# Side-chain substitutions in a minibinder against an HI0074 family protein

The target is a bacterial nucleotidyltransferase substrate binding protein of the HI0074 family.

Target sequence: MKSGKLENSLINLRKATDRFAEALQEAQSSIVMDATIQWFEFTYELMWKTLKIFLEDIHGIRAVSPRLVFKEAYALSIIEQEDIFLEMIQSRNLLSHTYNEEQAEQIYKKCPLYLSAINDLYQRISVS

Starting binder: NEVAERIMAKVEERLAGYDPEDVSYFLSMAERFLRRSVKKGNMSAEEVEEMLDEIVDIYIDQIQ

Computed backbone of the complex, before any changes:
């Protein structure tokens, strides 16, 4: 059974994920890359926070970091490929520092994989 | 710069009264995005502000 907080968080994750997907549908350019990476950063934040709420509300598990959240979700078969989510942690951490255009493009090219993984997670936790 | 400071002030005003940790996260993210955008020059200040407005709308709904 989903709480109102979890339901609201899922709605907001869907909104962010849709904007992330819209950015990825645009032809690659410097502007599109910058926008896409920013939608990735925000969507990633909502994603792991939504998963944190889900683990607490549905499974009684309190995980207080992205790494712990993904570890628990993997153990529960909520996510299938833990490695992709661990890679998202690395990409998100890079965005907290100054990065060059080569690093930006490397993250951008992985965004379709990240979006697919986030969508799969969303579908899994949105089924009550 | 002056435009960047104005954009951040607007974001900070919109987040007034919410949990300090949630506010700190968003302001940090917004500052990094704005700083990068000014340095690169690809997105205009208006485009950055519009995107931040969209993001903060979602974020406020999240942290209420």
């Amino acid at each position: 059974m989903k709480s109102g907080k979890l339901e609201n968080s899922l709605i907001n994750l869907r909104k962010a994920t849709d904007r992330f997907a819209e950015a990825l549908q645009e032809a690659q350019s410097s502007i599109v890359m910058d926008a896409t990476i920013q939608w990735f950063e925000f969507t990633y934040e909502l994603m792991w926070k939504t998963l944190k709420i889900f683990l607490e509300d549905i499974h009684g598990i309190r995980a207080v970091s992205p790494r712990l959240v993904f570890k628990e979700a993997y153990a529960l078969s909520i996510i299938e490929q833990e490695d992709i989510f661990l890679e998202m942690i690395q990409s998100r951490n890079l965005l907290s520092h100054t990065y060059n255009e080569e690093q930006a493009e490397q993250i951008y090219k992985k965004c379709p994989l990240y979006l697919s993984a986030i969508n799969d997670l969303y579908q899994r936790i949105s089924v009550s | 710069n002056e435009v960047a400071e104005r954009i951040m002030a607007k974001v900070e005003e919109r987040l007034a009264g919410y949990d300090p940790e949630d506010v700190s996260y968003f302001l940090s993210m917004a500052e990094r995005f704005l700083r990068r955008s000014v340095k690169k020059g690809n997105m205009s200040a208006e485009e950055v502000e519009e995107m931040l407005d969209e993001i903060v709308d979602i974020y406020i709904d999240q942290i209420q």

All structures and binding effects described here come from computation, not experiment.

## Arg36Tyr

Arg36, in the binder's second helix, packs and hydrogen-bonds with target Tyr99. With tyrosine there, predicted binding is sharply reduced. The ring touches target Tyr99 and hydrogen-bonds to target Asp34, but the Tyr99 bond and binder Lys40's packing on Asp34 disappear. A rigid ring may fit poorly beside this target loop.

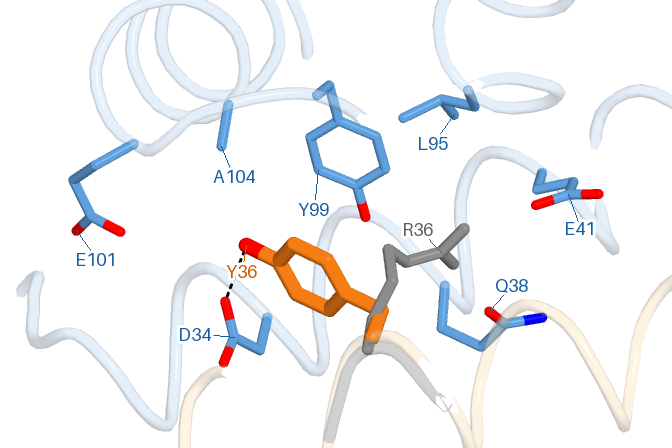
Arg36Tyr near target Asp34 and Tyr99, with the old side chain gray, the new one orange and target residues blue. In every panel, a dashed line is a polar contact in that particular model; the discussion ignores those that don't recur across predictions.

## Met29Phe

Binder Met29, also in helix 2, rests against target Glu41 and Phe42. Phenylalanine leaves predicted binding essentially unchanged, and the baseline, the best design so far, keeps methionine. The ring touches the same pair, suggesting that either large nonpolar residue serves.

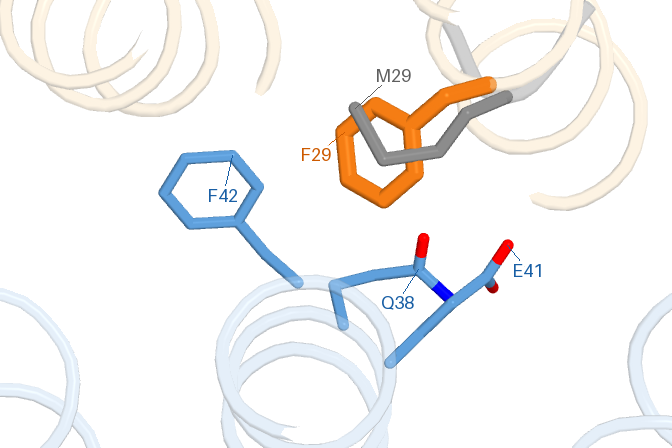
Met29Phe beside target Gln38, Glu41 and Phe42.

## Glu54Asp

In helix 3, binder Glu54 forms a salt bridge with target Arg19 and packs on target Trp39. This step is predicted to diminish binding. Aspartate is one carbon shorter but keeps both interactions, so the contacts do not explain the loss.

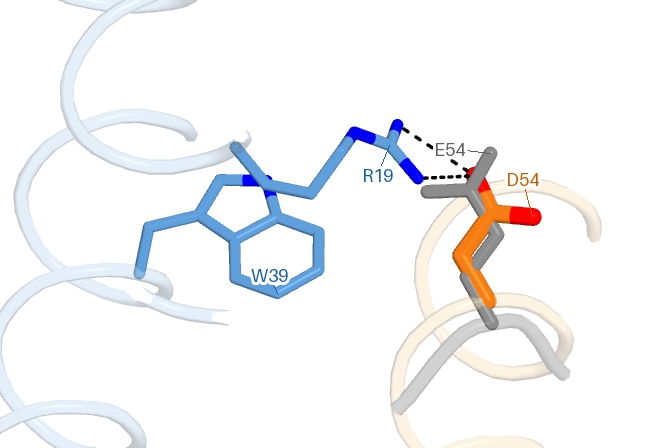
Glu54Asp with target Arg19 and Trp39.

## Met29Val/Phe33Trp/Arg36Lys/Met43Tyr

Binder Met29, Phe33 and Arg36 contact target Glu41/Phe42, Gln38 and Tyr99, respectively, while loop residue Met43 grazes target Ile31, Asp34 and Ala35. The modelled interface deteriorates greatly. Trp33 adds packing on target Asp34, and Lys36 and Tyr43 bond to the target backbone, but Val29 scarcely reaches the surface. Its lost packing may contribute, though no substitution is isolated.

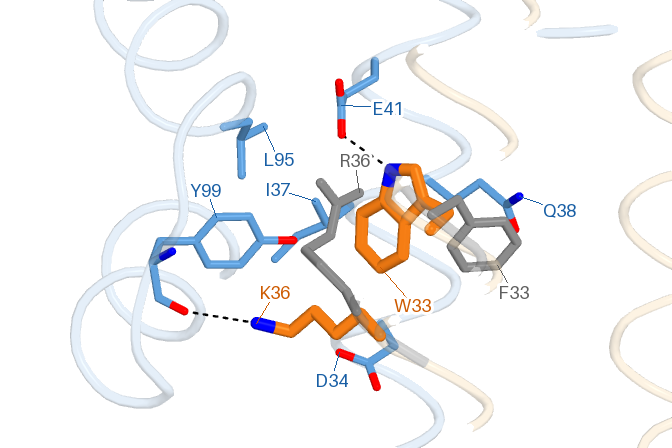
Arg36Lys and Phe33Trp near target Asp34, Gln38 and Tyr99.

## Tyr25Leu/Arg32Lys/Lys39Leu/Glu54Asp

Binder Tyr25 packs on target Glu45, Arg32 pairs with target Glu41 and touches Ser96, and Glu54 pairs with target Arg19. Binder Lys39 has no stable partner. The variant is less likely to bind, by the model. Both salt bridges survive, but Lys32 trades target Ser96 for Leu95 and Tyr99, and binder Asn42 loses contacts with target Ser30 and Asp34. Glu54Asp, unfavorable alone, could account for the decline.

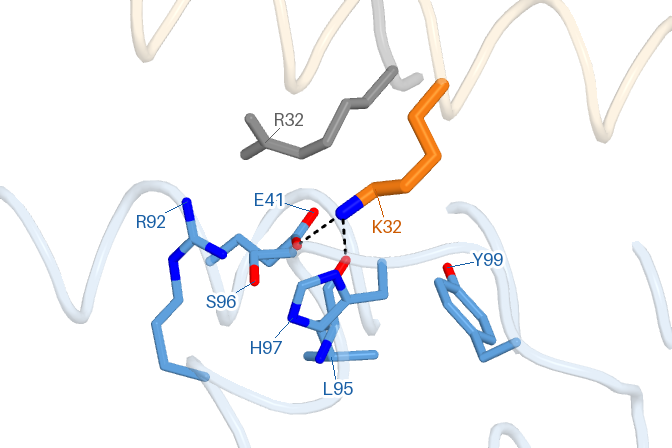
Arg32Lys among target Glu41, Arg92, Leu95 and Tyr99.

## Met51Trp/Ile55Arg/Asp61Ile/Gln62Lys

Along helix 3, binder Met51 and Ile55 together cover target Ala35, Gln38, Trp39 and Phe42, while Asp61 and Gln62 hydrogen-bond to target Asn8, Ser9 and Asn12. Predicted binding falls steeply. Trp51 retains only target Ala35, Ile61 lies against target Asn12 and Lys15, and neither Arg55 nor Lys62 holds a contact. Losing both aromatic packing and terminal hydrogen bonds probably loosens the helix.

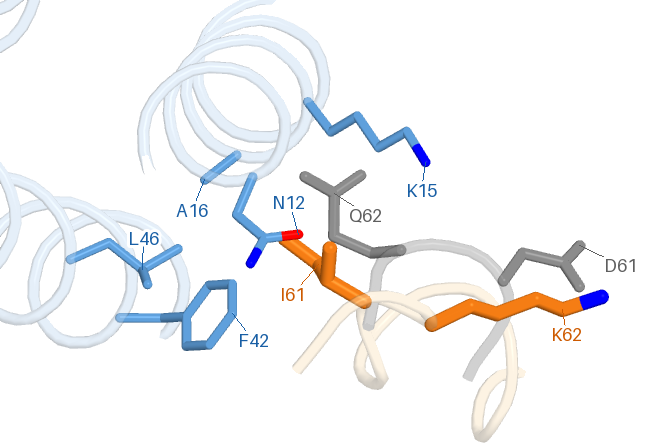
Gln62Lys and Asp61Ile near target Asn12 and Lys15, with the old binder laid onto the new pose.

## Arg36Gln/Lys40Arg/Ile58Lys/Tyr59Asp

Binder Arg36 contacts target Tyr99, and Lys40 pairs with target Asp34 and Glu101. Binder Ile58 and Tyr59 both touch target Phe42, with Ile58 also meeting Asn12, Lys15 and Trp39. This design is far less likely to bind, by the model, which finds no reliable placement for it. Putting two charges against the aromatic patch is a plausible but unproven cause.

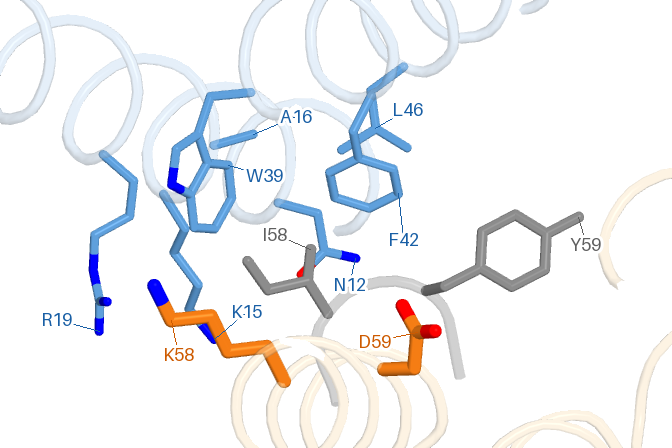
Ile58Lys and Tyr59Asp near target Trp39 and Phe42, with the variant laid onto the earlier design's pose.

## Gln62Ile

Near the binder's C-terminus, Gln62 hydrogen-bonds to target Ser9 and Asn12 and packs on Leu46. Isoleucine is predicted to diminish binding substantially. It touches target Asn12 and Leu46 but cannot form the side-chain bonds, and binder Asp61 loses its backbone bond to target Asn8. Nonpolar packing apparently cannot replace this polar anchor.

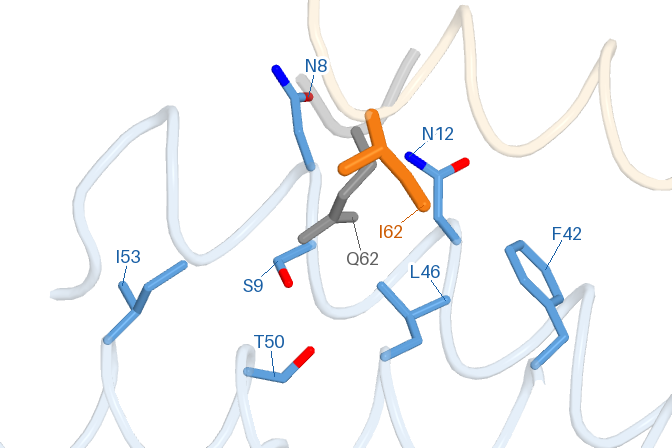
Gln62Ile near target Ser9, Asn12 and Leu46.

## Met51Phe

Binder Met51 lies against target Ala35, Gln38 and Trp39. With phenylalanine, the modelled interface deteriorates. The same three contacts remain, but others shift, and binder Arg36 loses its bond to target Tyr99. Flexible methionine may settle here more easily than a ring.

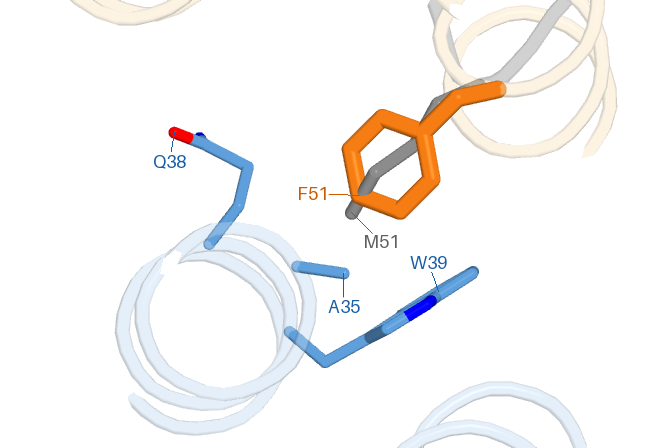
Met51Phe against target Ala35, Gln38 and Trp39.

## Phe33Leu

Binder Phe33 packs on target Gln38. Leucine reduces predicted binding. It still touches that glutamine, but binder Lys40 loses its salt bridge with target Asp34, and binder Arg36 its bond to target Tyr99. The smaller residue may let helix 2 shift.

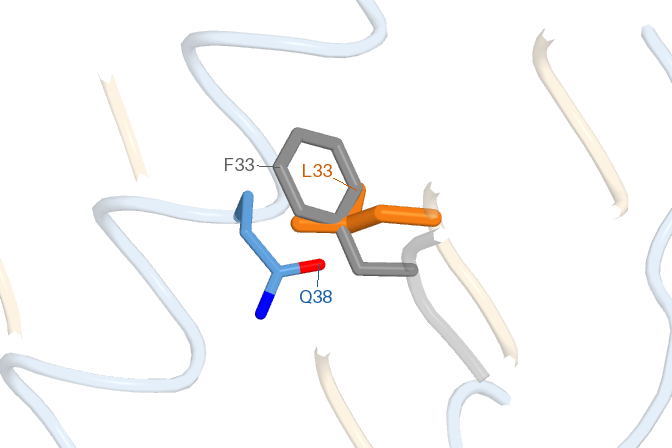
Phe33Leu beside target Gln38.

## Ile55Gln

Binder Ile55 sits on target Trp39 and Phe42. Glutamine is predicted to boost binding, and this design becomes the baseline. Gln55 keeps both contacts and adds a hydrogen bond to target Gln38, while binder Phe26 gains packing on target Phe42. The neutral amide probably suits a site where aromatic rings border a polar group.

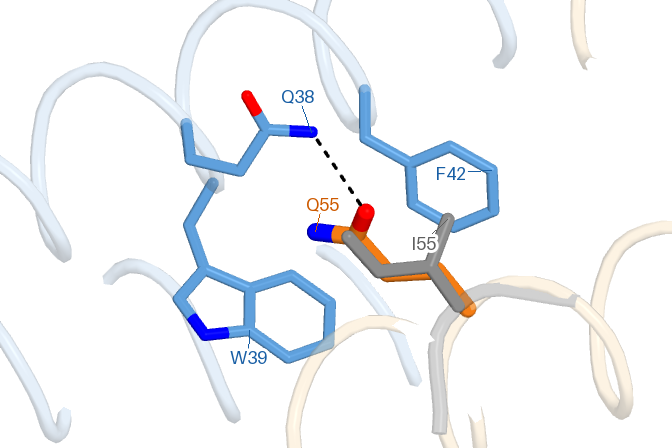
Ile55Gln with target Gln38, Trp39 and Phe42.

## Gln62His

In the new baseline, binder Gln62 still bonds to target Ser9 and Asn12. Histidine makes the design less likely to bind, by the model. It keeps the Ser9 bond and packs on target Asn12 and Leu46, but loses the Asn12 bond. Retaining one bond may explain why the penalty is milder than with isoleucine.

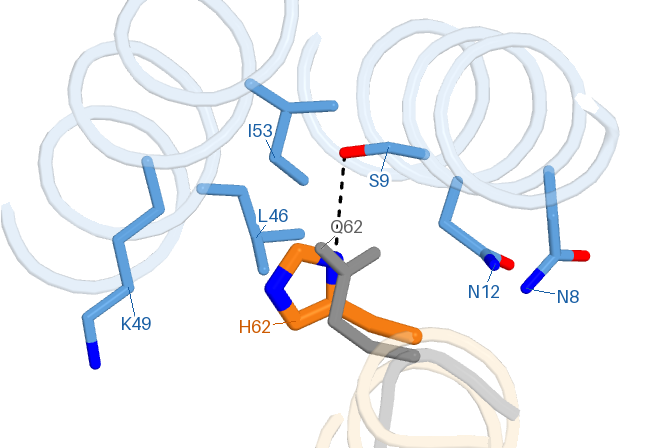
Gln62His near target Ser9, Asn12 and Leu46.

## Met29Phe/Phe33Arg/Arg36Gln/Asn42Thr

In the baseline, binder Met29 touches target Glu41, Phe33 touches target Gln38, and Arg36 contacts target Leu95 and Tyr99. The binder's loop residue Asn42 meets target Ser30, Ile31 and Asp34. The modelled interface improves, and all four substitutions are carried forward.

Phe29 spans target Gln38, Glu41 and Phe42. Arg33 keeps the Gln38 contact, pairs with target Glu41 and bonds to the Leu95 backbone. Gln36 packs on target Thr98 and Tyr99 and bonds to the latter's backbone, while Thr42 packs on its predecessor's partners. Binder Arg35, Lys39 and Lys40 also gain contacts with target Thr98 or Asn100. Broader engagement of this loop likely helps, but no single substitution can be credited.

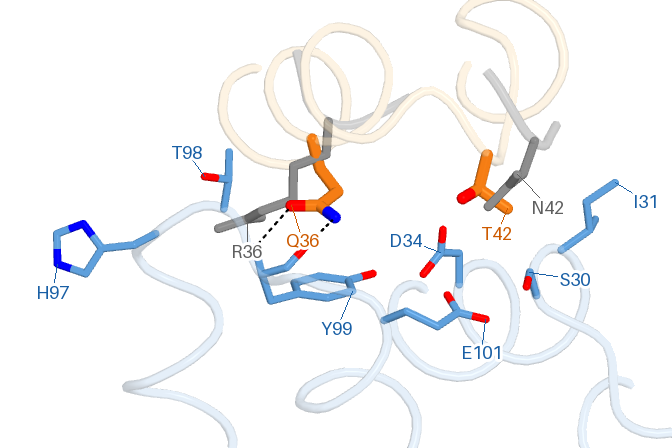
Arg36Gln and Asn42Thr near target Ser30, Ile31, Asp34, Thr98 and Tyr99.

## Lys40Tyr/Met51Ser/Glu54Trp/Gln62Tyr

Binder Lys40 and Glu54 form salt bridges with target Asp34/Glu101 and Arg19, respectively. Binder Met51 packs around target Trp39, and Gln62 bonds to target Ser9 and Asn12. Predicted binding is greatly reduced. Those salt bridges vanish, Ser51 and Trp54 move to target Ile31, and Tyr62 reaches target Trp39 and Phe42. Helix 3 appears to slide, and its new packing seems a poor exchange for the lost anchors.

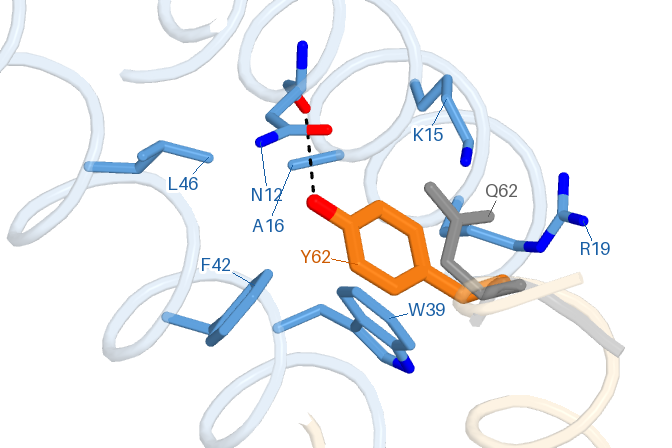
Gln62Tyr near target Asn12, Lys15, Trp39 and Phe42, with the old binder laid onto the new pose.

## Asp61Glu

Binder Asp61 hydrogen-bonds to target Asn8 and Asn12. Predicted binding is about the same with glutamate, so the baseline stands. Only the backbone bond to Asn8 remains, suggesting that the side-chain bonds add little.

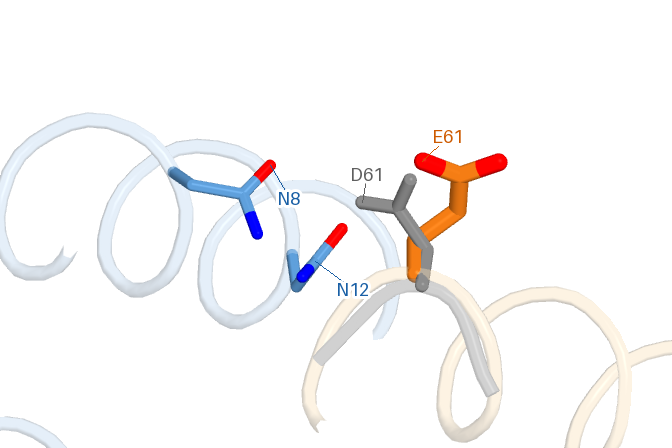
Asp61Glu with target Asn8 and Asn12.

## Gln36Arg/Lys40Arg/Gln55Met/Gln62Met

Binder Gln36 contacts target Thr98 and Tyr99, and Lys40 pairs with target Asp34 and Glu101. Binder Gln55 bonds to target Gln38, and Gln62 to target Ser9 and Asn12. The modelled interface deteriorates severely. Arg40 preserves the salt bridges, but Arg36 leaves target Thr98, and both methionines pack without hydrogen-bonding. Losing the amide bonds is a likely contributor, consistent with the single substitutions at binder positions 55 and 62.

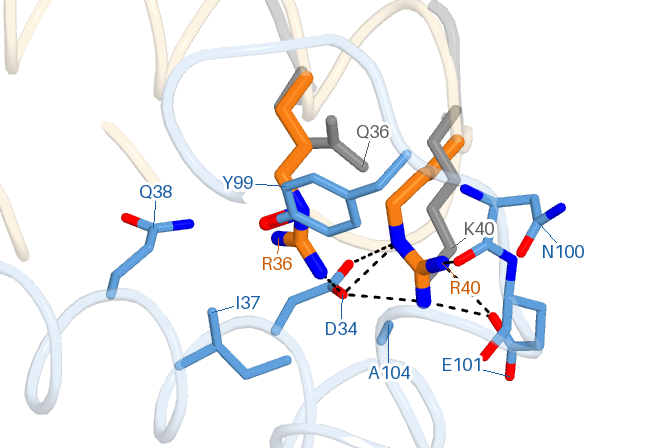
Lys40Arg and Gln36Arg near target Asp34, Tyr99, Asn100 and Glu101.

## Lys39Ala

Binder Lys39 touches target Thr98. Alanine has no appreciable effect on predicted binding, and the baseline keeps lysine. The contact persists, so the long, charged side chain seems dispensable.

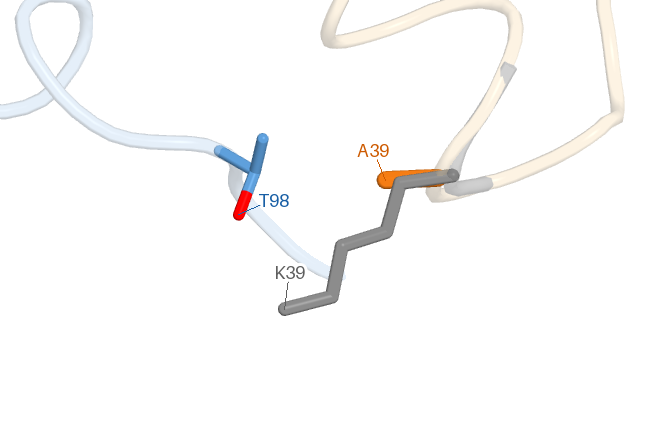
Lys39Ala beside target Thr98.

## Tyr25Met/Arg35Ala/Gln36Met/Asp61Glu

Binder Tyr25 packs on target Glu45, Arg35 and Gln36 on target Thr98, and Asp61 bonds to target Asn8 and Asn12. The combination is predicted to diminish binding and is not kept. Met25 still touches target Glu45, and Glu61 pairs with target Lys15. However, binder positions 35, 36 and 39 all leave target Thr98, and binder Arg33 loses its salt bridge and backbone-directed hydrogen bond. A looser hold on the target loop may be responsible.

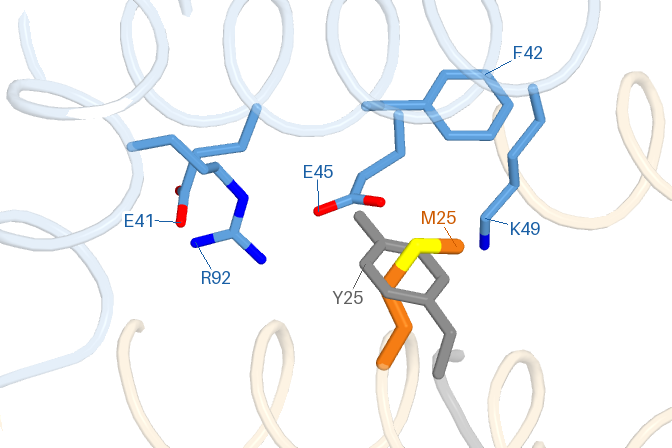
Tyr25Met near target Glu41, Glu45 and Lys49.

## What the predictions favor

The best design carries Met29Phe/Phe33Arg/Arg36Gln/Asn42Thr/Ile55Gln. It has a confidently modelled interface and is predicted to be far more likely to bind than the starting design.

Final binder: NEVAERIMAKVEERLAGYDPEDVSYFLSFAERRLRQSVKKGTMSAEEVEEMLDEQVDIYIDQIQ

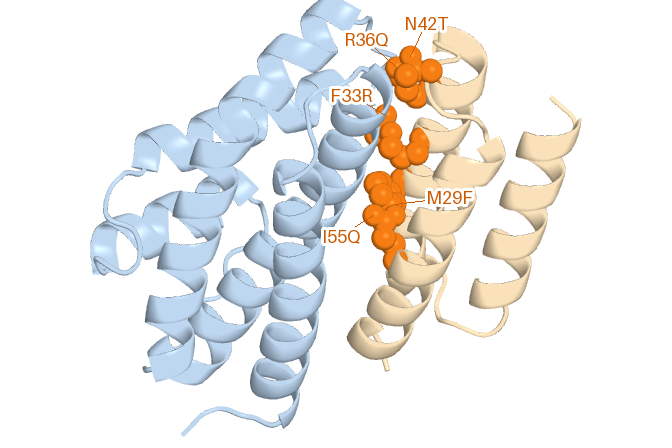
The final complex, with the target pale blue, the binder pale orange and side chains that differ from the start shown as orange spheres.

Around target Trp39 and Phe42, the predictions favor uncharged packing from binder Phe29, Met51, Ile58 and Tyr59, with glutamine at 55 also bonding to target Gln38. Glutamine at binder position 62, bonding to target Ser9 and Asn12, outperforms every replacement tried.

The favored design sets binder Arg32 and Arg33 against target Glu41, Lys40 against target Asp34 and Glu101, and Glu54 against target Arg19. Binder Arg35 and Gln36 engage the target's Thr98–Tyr99 loop, although that arrangement is supported only by combined substitutions. Binder positions 39 and 61 tolerate alanine and glutamate, respectively.

The predictions argue against aromatic rings at binder positions 36 and 51, leucine at 33, aspartate at 54 and nonpolar residues at 62. Less conclusively, they also disfavor charges at binder positions 55, 58 and 59, which face the target's aromatic patch.